Substitutions in a minibinder against flagellar assembly factor FliW

The target is flagellar assembly factor FliW from Alphaproteobacteria.

Target sequence: MMLQTEHSTETLLPEADNAEAGEMVVQGRFGELRFGPQNLLRLPNGLLGFSNHHNFGLANFPNQEFGRFKILQCLEDSELSFLVLPLESESTLIAAHDLDVVYEQLAIQKEDGAVLLILTARREEEKSVISANLRAPIFVDTRRHVGRQCVLSSPDYAIKHPL

Starting minibinder sequence: QLFEFVFELLENSGDPSFKELYELMEEFLRKLPKSGDPESVFKVFEEFEKEVDKLYKKYGKNEKNRLIFALVYMAARNEYKKFLRERR

Folding the sequences together gives this model.
Amino acid sequence: MMLQTEHSTETLLPEADNAEAGEMVVQGRFGELRFGPQNLLRLPNGLLGFSNHHNFGLANFPNQEFGRFKILQCLEDSELSFLVLPLESESTLIAAHDLDVVYEQLAIQKEDGAVLLILTARREEEKSVISANLRAPIFVDTRRHVGRQCVLSSPDYAIKHPL
Amino acid sequence: QLFEFVFELLENSGDPSFKELYELMEEFLRKLPKSGDPESVFKVFEEFEKEVDKLYKKYGKNEKNRLIFALVYMAARNEYKKFLRERR
Repeated sequence: MMLQTEHSTETLLPEADNAEAGEMVVQGRFGELRFGPQNLLRLPNGLLGFSNHHNFGLANFPNQEFGRFKILQCLEDSELSFLVLPLESESTLIAAHDLDVVYEQLAIQKEDGAVLLILTARREEEKSVISANLRAPIFVDTRRHVGRQCVLSSPDYAIKHPL
Repeated sequence: QLFEFVFELLENSGDPSFKELYELMEEFLRKLPKSGDPESVFKVFEEFEKEVDKLYKKYGKNEKNRLIFALVYMAARNEYKKFLRERR
């Protein structure tokens, strides 16, 4: 399920049915999400396990005070969505050298580049586990609105790195 | 749906923040009137927001907790909007 991008001041009246021109609305696992052109992300190779899905939207959670998490929502299948965490520039989760190699391979200018980590949140018996996929981040060219999921070469990057 | 997923994550986790969030979500859903006017629904959601903010000040330093707070808030807001929409 995926986050709706908030585009108006909270009111007593419902905001449903107020799709603006050029806005896409998806009813998915995270409820109603709205996407304008600036929030679209094309994945030419899809995601691992979902290679046939190419058109996505990247939505914010309604309250950004709780963090920088986003929802990556497939526009072709409303049931397909992912929680993602943008990697901060000062983060040490992935070595800068390993990111730079991929940016070069993808011809992404570093100043235009962003990295999204797919998150998993699930219940394991008596506790909840939240982890990030450091092994296969999504590399985004923010100028072209195109992304690719790339498997990093080092075996040291975990698929389920605990947060 | 989303709130069911969130309740599952919170339930019986042994984490004090998850227990308090579970109880807050449960209270919010119980108070959300099925046939009330928009103003009373807004007040219920506004009180929920204030309580979430209090808990966030107490537990929000942890990255895992921050995601849970984001999911809880979104789930509650989705229910609030769904309730208002169904009144048309």

All structures and binding effects described here are inferred by computation, and none has been measured.

The first step substitutes L2A and L71F in the binder, and the variant comes out far behind the starting design in the prediction. Originally, binder Leu2 rests on target Phe30, and binder Leu71 lies against target Phe61 and Leu83. Alanine shortens one hydrophobic contact while phenylalanine may crowd the other, but the variant has no reliable pose in which to check either idea.

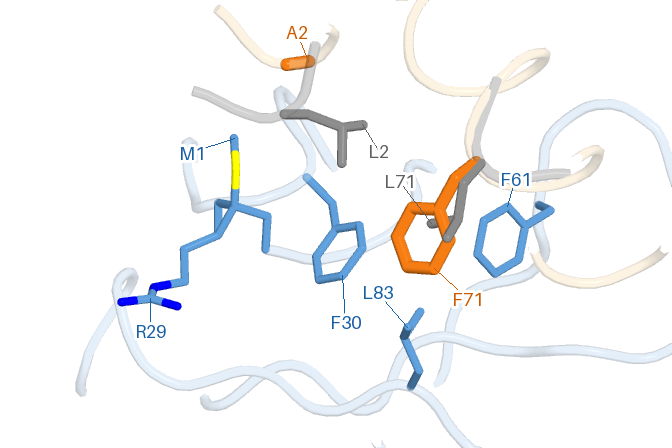
L71F and L2A are overlaid on the earlier pose near target Phe30, Phe61 and Leu83, with old side chains in gray, new ones in orange and target residues in blue. Here and below, any dashes link polar atoms that lie close in one sampled model; the description keeps to bonds found in a majority of the models.

With L2N, L67M and R85H, predicted affinity falls sharply. Binder Leu2 again gives up its greasy side chain beside target Phe30, and methionine replaces the leucine that meets target Phe69 and Ile130. Binder Arg85 has no stable partner to lose. The leucines are therefore the likelier cause, although the variant cannot be docked with confidence.

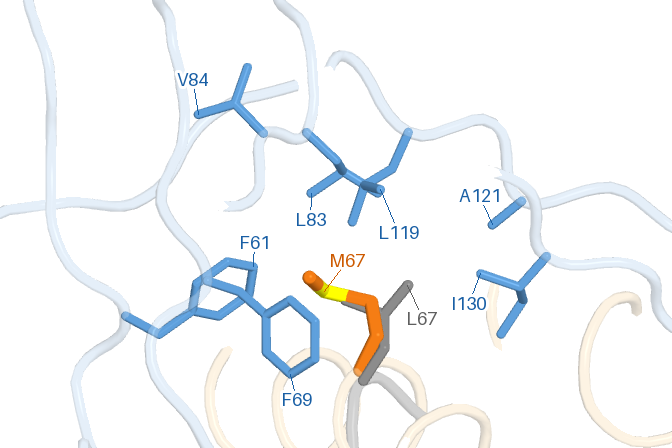
L67M is overlaid on the earlier pose among target Phe69, Leu83, Leu119 and Ile130.

The pair E11Q and R77E also ranks much worse than the start. Binder Glu11 hydrogen-bonds to target Arg123 through the backbone, a link glutamine could in principle keep. Binder Arg77 lies on target Pro62 and forms a salt bridge with target Glu10, so reversing its charge could turn attraction into repulsion. No dependable pose emerges to confirm this.

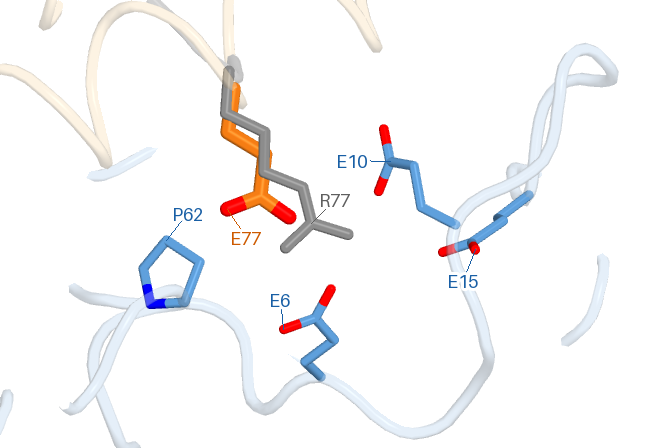
R77E is overlaid on the earlier pose near target Glu6, Glu10, Glu15 and Pro62.

Combining F18M, K64M and L67I is predicted to diminish binding greatly. In the starting design, binder Phe18 only grazes target Ser128, while binder Lys64 and Leu67 both cover target Ile130. Isoleucine branches closer to the backbone than leucine and may fit this helical site poorly, but the placement of the variant is too uncertain to single out a cause.

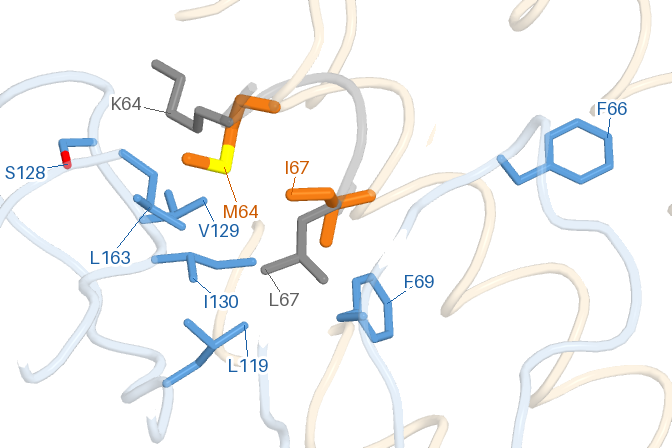
L67I and K64M are shown with target Phe69, Leu119, Ser128 and Ile130.

The calculation strongly disfavors F5V, K64N and L67F together. Valine shortens the binder side chain that reaches target Ala121, asparagine offers target Ile130 less hydrocarbon than lysine does, and phenylalanine adds bulk beside target Phe69. Any of these could spoil the fit, and no credible complex is obtained.

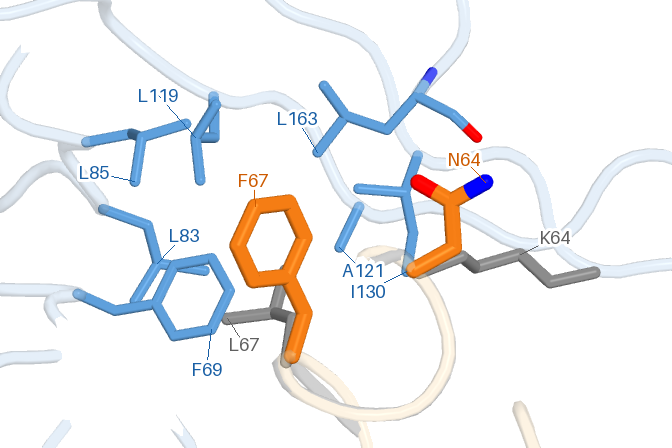
L67F and K64N are overlaid on the earlier pose near target Phe69, Leu83 and Ile130.

Next come P38F and K64W, which rank far below the starting design. Binder position 38 has no lasting target contact in either form. Binder Trp64 extends beyond target Ile130 to Ser128 and Val129, and binder Leu67 gains target Leu83. However, the pose moves: binder Phe5 and Leu9 leave target Ala121, and binder Glu8 loses its backbone bond to target Arg123. The large ring may gain local contact at the expense of the first helix, though P38F could also contribute.

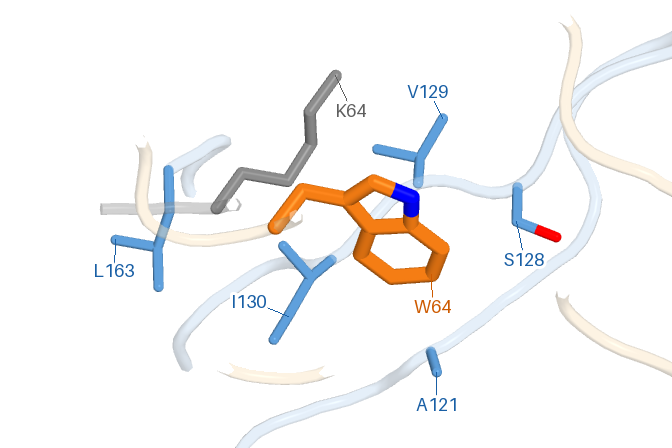
K64W is shown with target Ala121, Ser128, Val129 and Ile130.

Predicted affinity drops steeply with Y56P, L71F and R77V. Binder Tyr56 ordinarily lies on target Phe66 and hydrogen-bonds to the backbone of target Glu65. Proline lacks that reach and tends to break helices. Valine cannot form the salt bridge of binder Arg77, and phenylalanine again enlarges position 71. Without a trustworthy pose, these liabilities cannot be separated.

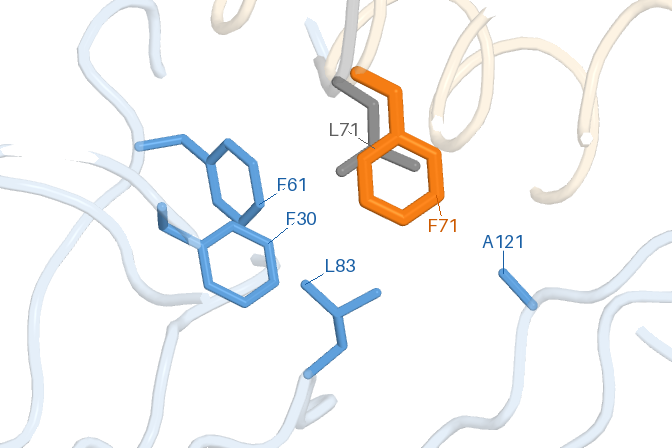
L71F is overlaid on the earlier pose beside target Phe30, Phe61 and Leu83.

The step bringing F42K and K81L comes out ahead in the prediction, and both substitutions are carried forward in the new running best. Binder Phe42 had touched target Leu12, whereas neither Lys42 nor Leu81 holds a consistent target contact, and the pose shifts. The contacts do not explain the gain, but they suggest that the one with target Leu12 is dispensable.

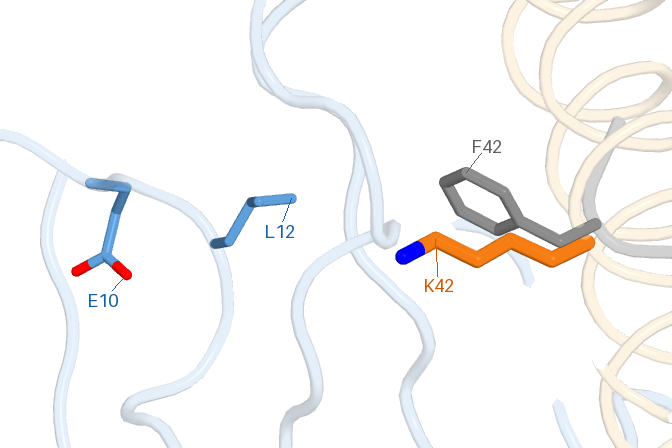
F42K is shown near target Glu10 and Leu12.

Adding E8I and E11M leaves the design far behind the running best in the prediction. Both binder glutamates had made backbone hydrogen bonds to target Arg123. In a displaced pose, binder Ile8 meets target Phe61 and Met11 finds no regular partner. Binder Asn12 also lets go of Arg123, and binder Leu9 leaves target Ala121 and Arg122. The hydrophobic replacements appear to draw this segment away from the target strand.

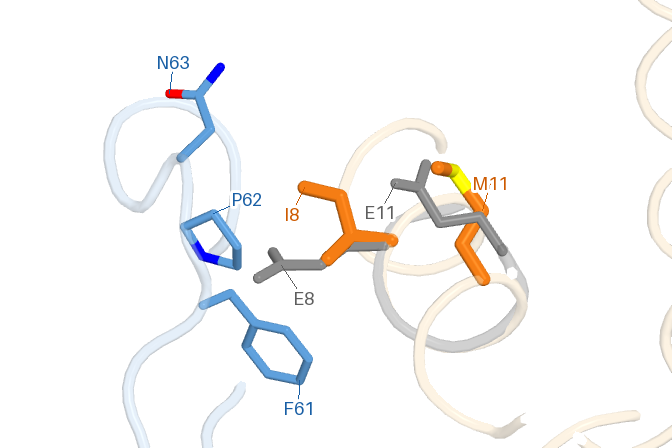
E8I and E11M are shown near target Phe61, Pro62 and Asn63, with the old binder overlaid on the new pose.

The set S13D, D53G and A70S is predicted to boost binding, and all three enter the running best. Binder Ser13 had only brushed target Arg123, whereas Asp13 hydrogen-bonds to the backbone of target Ser128. Gly53 removes a negative charge close to target Glu65, and Ser70 keeps alanine's contact with target Phe61. Elsewhere, binder Glu8 settles against target Arg123 and binder Glu63 against target Phe69, while binder Val52 leaves target Phe66 and binder Arg85 loses a salt bridge to target Glu32. The new hydrogen bond and the relief of repulsion are both plausible benefits, but neither is tested alone.

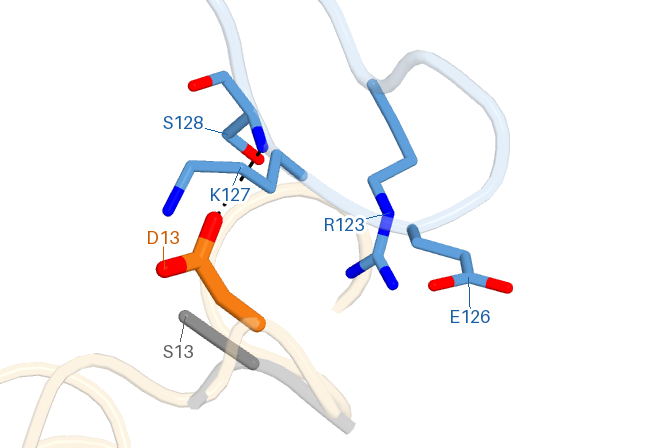
S13D is shown with target Arg123, Glu126, Lys127 and Ser128.

With E11K, Y56F and K64A, predicted affinity is essentially unchanged, and the running best is kept. Binder Lys11 preserves the backbone bond to target Arg123 despite the reversed charge. Phe56 loses the hydrogen bond to target Glu65 but lies against that residue and Phe66. Ala64 still touches target Ile130, although it lacks the bond that Lys64 makes to the backbone of target Ser128 in the running best. Neither lost hydrogen bond seems essential.

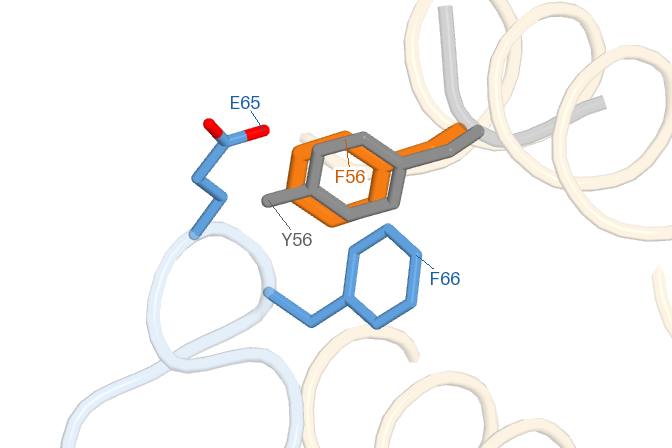
Y56F is shown beside target Glu65 and Phe66.

The substitutions F69L, Y73F and M74N rank worse than the running best. Binder Leu69 and Phe73 keep their predecessors' partners, including target Phe66. Binder Met74 had spanned target Phe30, Phe61, Pro62 and Ile71. Asn74 bonds to the Phe30 backbone and retains Phe61 and Pro62, but no longer packs against Phe30 or Ile71. Among other rearrangements, binder Phe5 loses target Ala121. A short polar group in this hydrophobic patch is a reasonable, though unisolated, explanation.

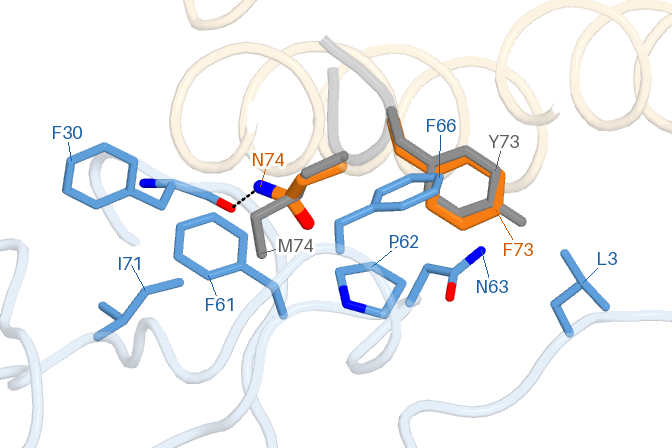
M74N and Y73F are shown with target Phe30, Phe61, Pro62, Asn63, Phe66 and Ile71.

E11K and K64A, now without Y56F, come out level with the running best in the prediction and are not adopted. As before, binder Lys11 holds target Arg123 through the backbone, Ala64 stays on target Ile130, and binder Leu9 loses its packing against target Ser128. Since the result is similar with tyrosine or phenylalanine at binder position 56, the hydroxyl there appears to add little.

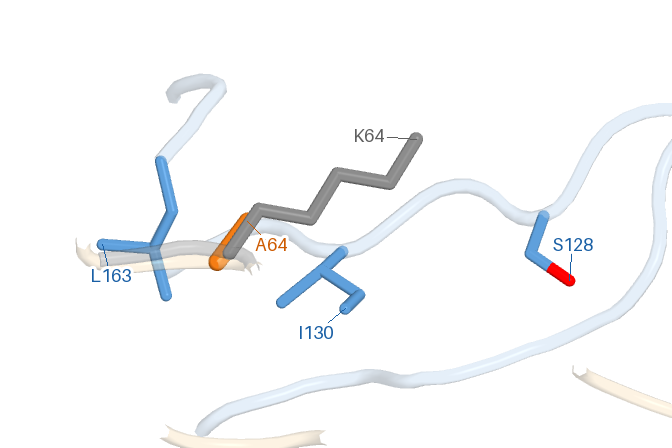
K64A is shown with target Ser128, Ile130 and Leu163.

After Y80F and L84Y the design ranks about the same, so the running best stands. By this stage, binder Tyr80 and Leu84 have no persistent target contacts. Phe80 skims target Leu12 and Tyr84 reaches target Pro14, while binder Arg85 pairs with target Glu32 but also approaches the like-charged Arg34. These peripheral contacts bring no evident net benefit.

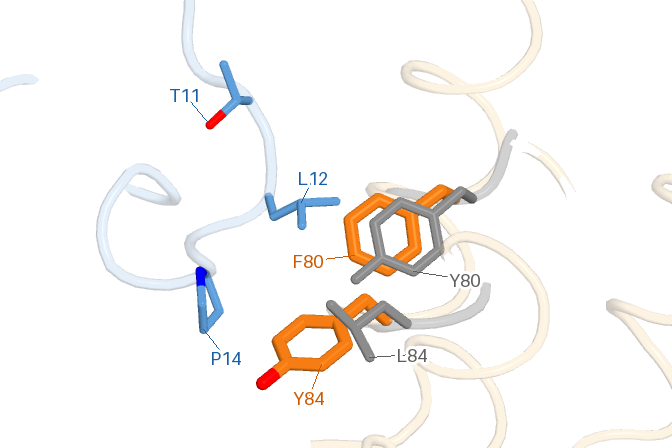
Y80F and L84Y are shown near target Thr11, Leu12 and Pro14.

The combination L9S, N12D and M74I is heavily disfavored by the calculation. In the running best, binder Leu9 lies across target Ala121, Arg122 and Ser128, binder Asn12 makes a backbone bond to target Arg123, and binder Met74 occupies the patch around target Phe30 and Phe61. Serine removes hydrophobic surface, and isoleucine lacks methionine's flexible reach. Both could matter, but the variant adopts no convincing pose.

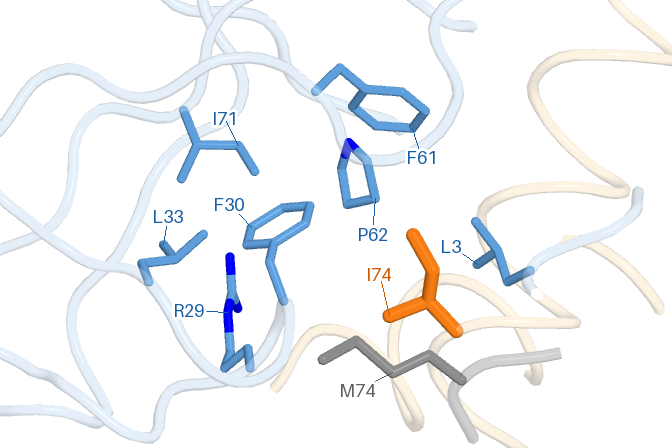
M74I is shown with target Phe30, Leu33, Phe61, Pro62 and Ile71.

F18W with R85I is predicted to diminish binding markedly. Binder Trp18 presses on target Ser128, which phenylalanine scarcely reached, and position 85 has no settled contact before or after. Binder Val52 regains target Phe66, but binder Leu9 loses its packing on Ser128 and binder Glu8 its packing on target Arg123. The larger ring may be intruding on the first helix's place along the strand.

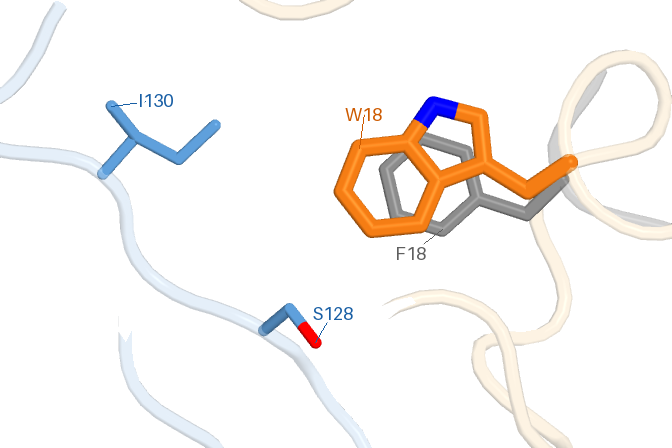
F18W is shown beside target Ser128 and Ile130.

A step with E8P, F18W and R77L likewise ranks far worse. Binder Pro8 keeps the backbone bond to target Arg123 but not glutamate's packing, Trp18 contacts target Ser128 and Ile130, and Leu77 stays on target Pro62. The contacts alone hardly account for so large a drop. Proline may strain the first helix, and the recurrence of Trp18 casts suspicion on it without isolating it.

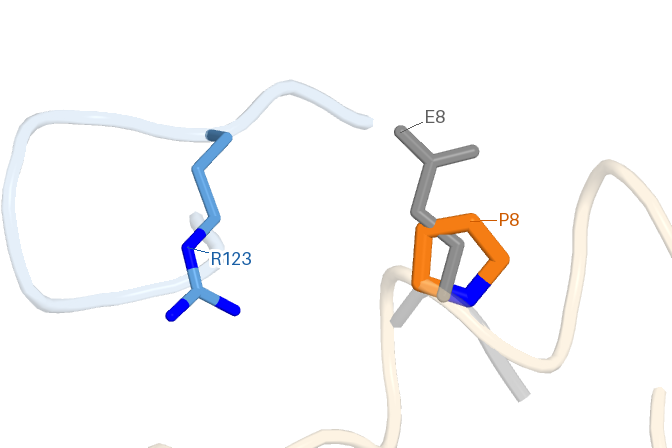
E8P is shown beside target Arg123.

With L9T and E11P, predicted affinity falls far below that of the running best. Binder Thr9 retains only a faint touch on target Ser128, losing leucine's packing on target Ala121 and Arg122 and its backbone bond to Ser128. Binder Pro11, which has no backbone amide hydrogen, makes only slight contact with target Arg123 and Ser128, and the hydrogen bond at that position disappears. A loosened hold on this strand probably explains the decline.

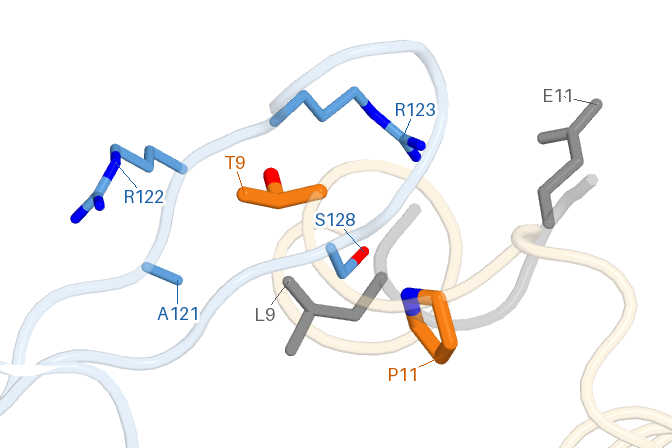
L9T and E11P are shown with target Ala121, Arg122, Arg123 and Ser128.

The best design overall carries S13D, F42K, D53G, A70S and K81L. It ranks far better than the start, and its interface is predicted with confidence.

Final minibinder sequence: QLFEFVFELLENDGDPSFKELYELMEEFLRKLPKSGDPESVKKVFEEFEKEVGKLYKKYGKNEKNRLIFSLVYMAARNEYLKFLRERR

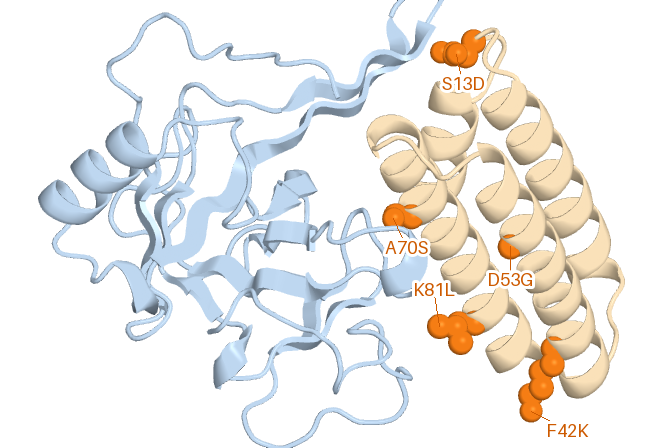
The whole final complex is shown with the target in pale blue, the binder in pale orange and the side chains that differ from the start as orange spheres.

Against FliW, the predictions favor a binder whose fourth helix covers the hydrophobic surface formed by target Phe30, Phe61, Pro62, Phe69, Ile71, Leu83 and Ile130. Leucines at binder positions 67 and 71 and a flexible methionine at 74 suit this surface, with Leu2 adding cover on Phe30 and aromatic rings at 56, 69 and 73 meeting target Phe66. The predictions also favor a close hold on the target segment from Ala121 to Ser128, supplied by binder Phe5 and Leu9, backbone hydrogen bonds from positions 8, 11 and 12 to Arg123, and an aspartate at 13 that bonds to Ser128.

The calculation tolerates lysine at binder position 11 together with alanine at 64, as well as phenylalanine at 56, and sees little to gain at 80 and 84. It prefers the design without an acidic side chain at 53, next to target Glu65. It disfavors variants with tryptophan at 18 or 64, phenylalanine at 67 or 71, small polar residues at 9 or 74, proline at 8, 11 or 56, or a replacement for Arg77. Because these substitutions were made in groups, each preference remains an inference about the individual position.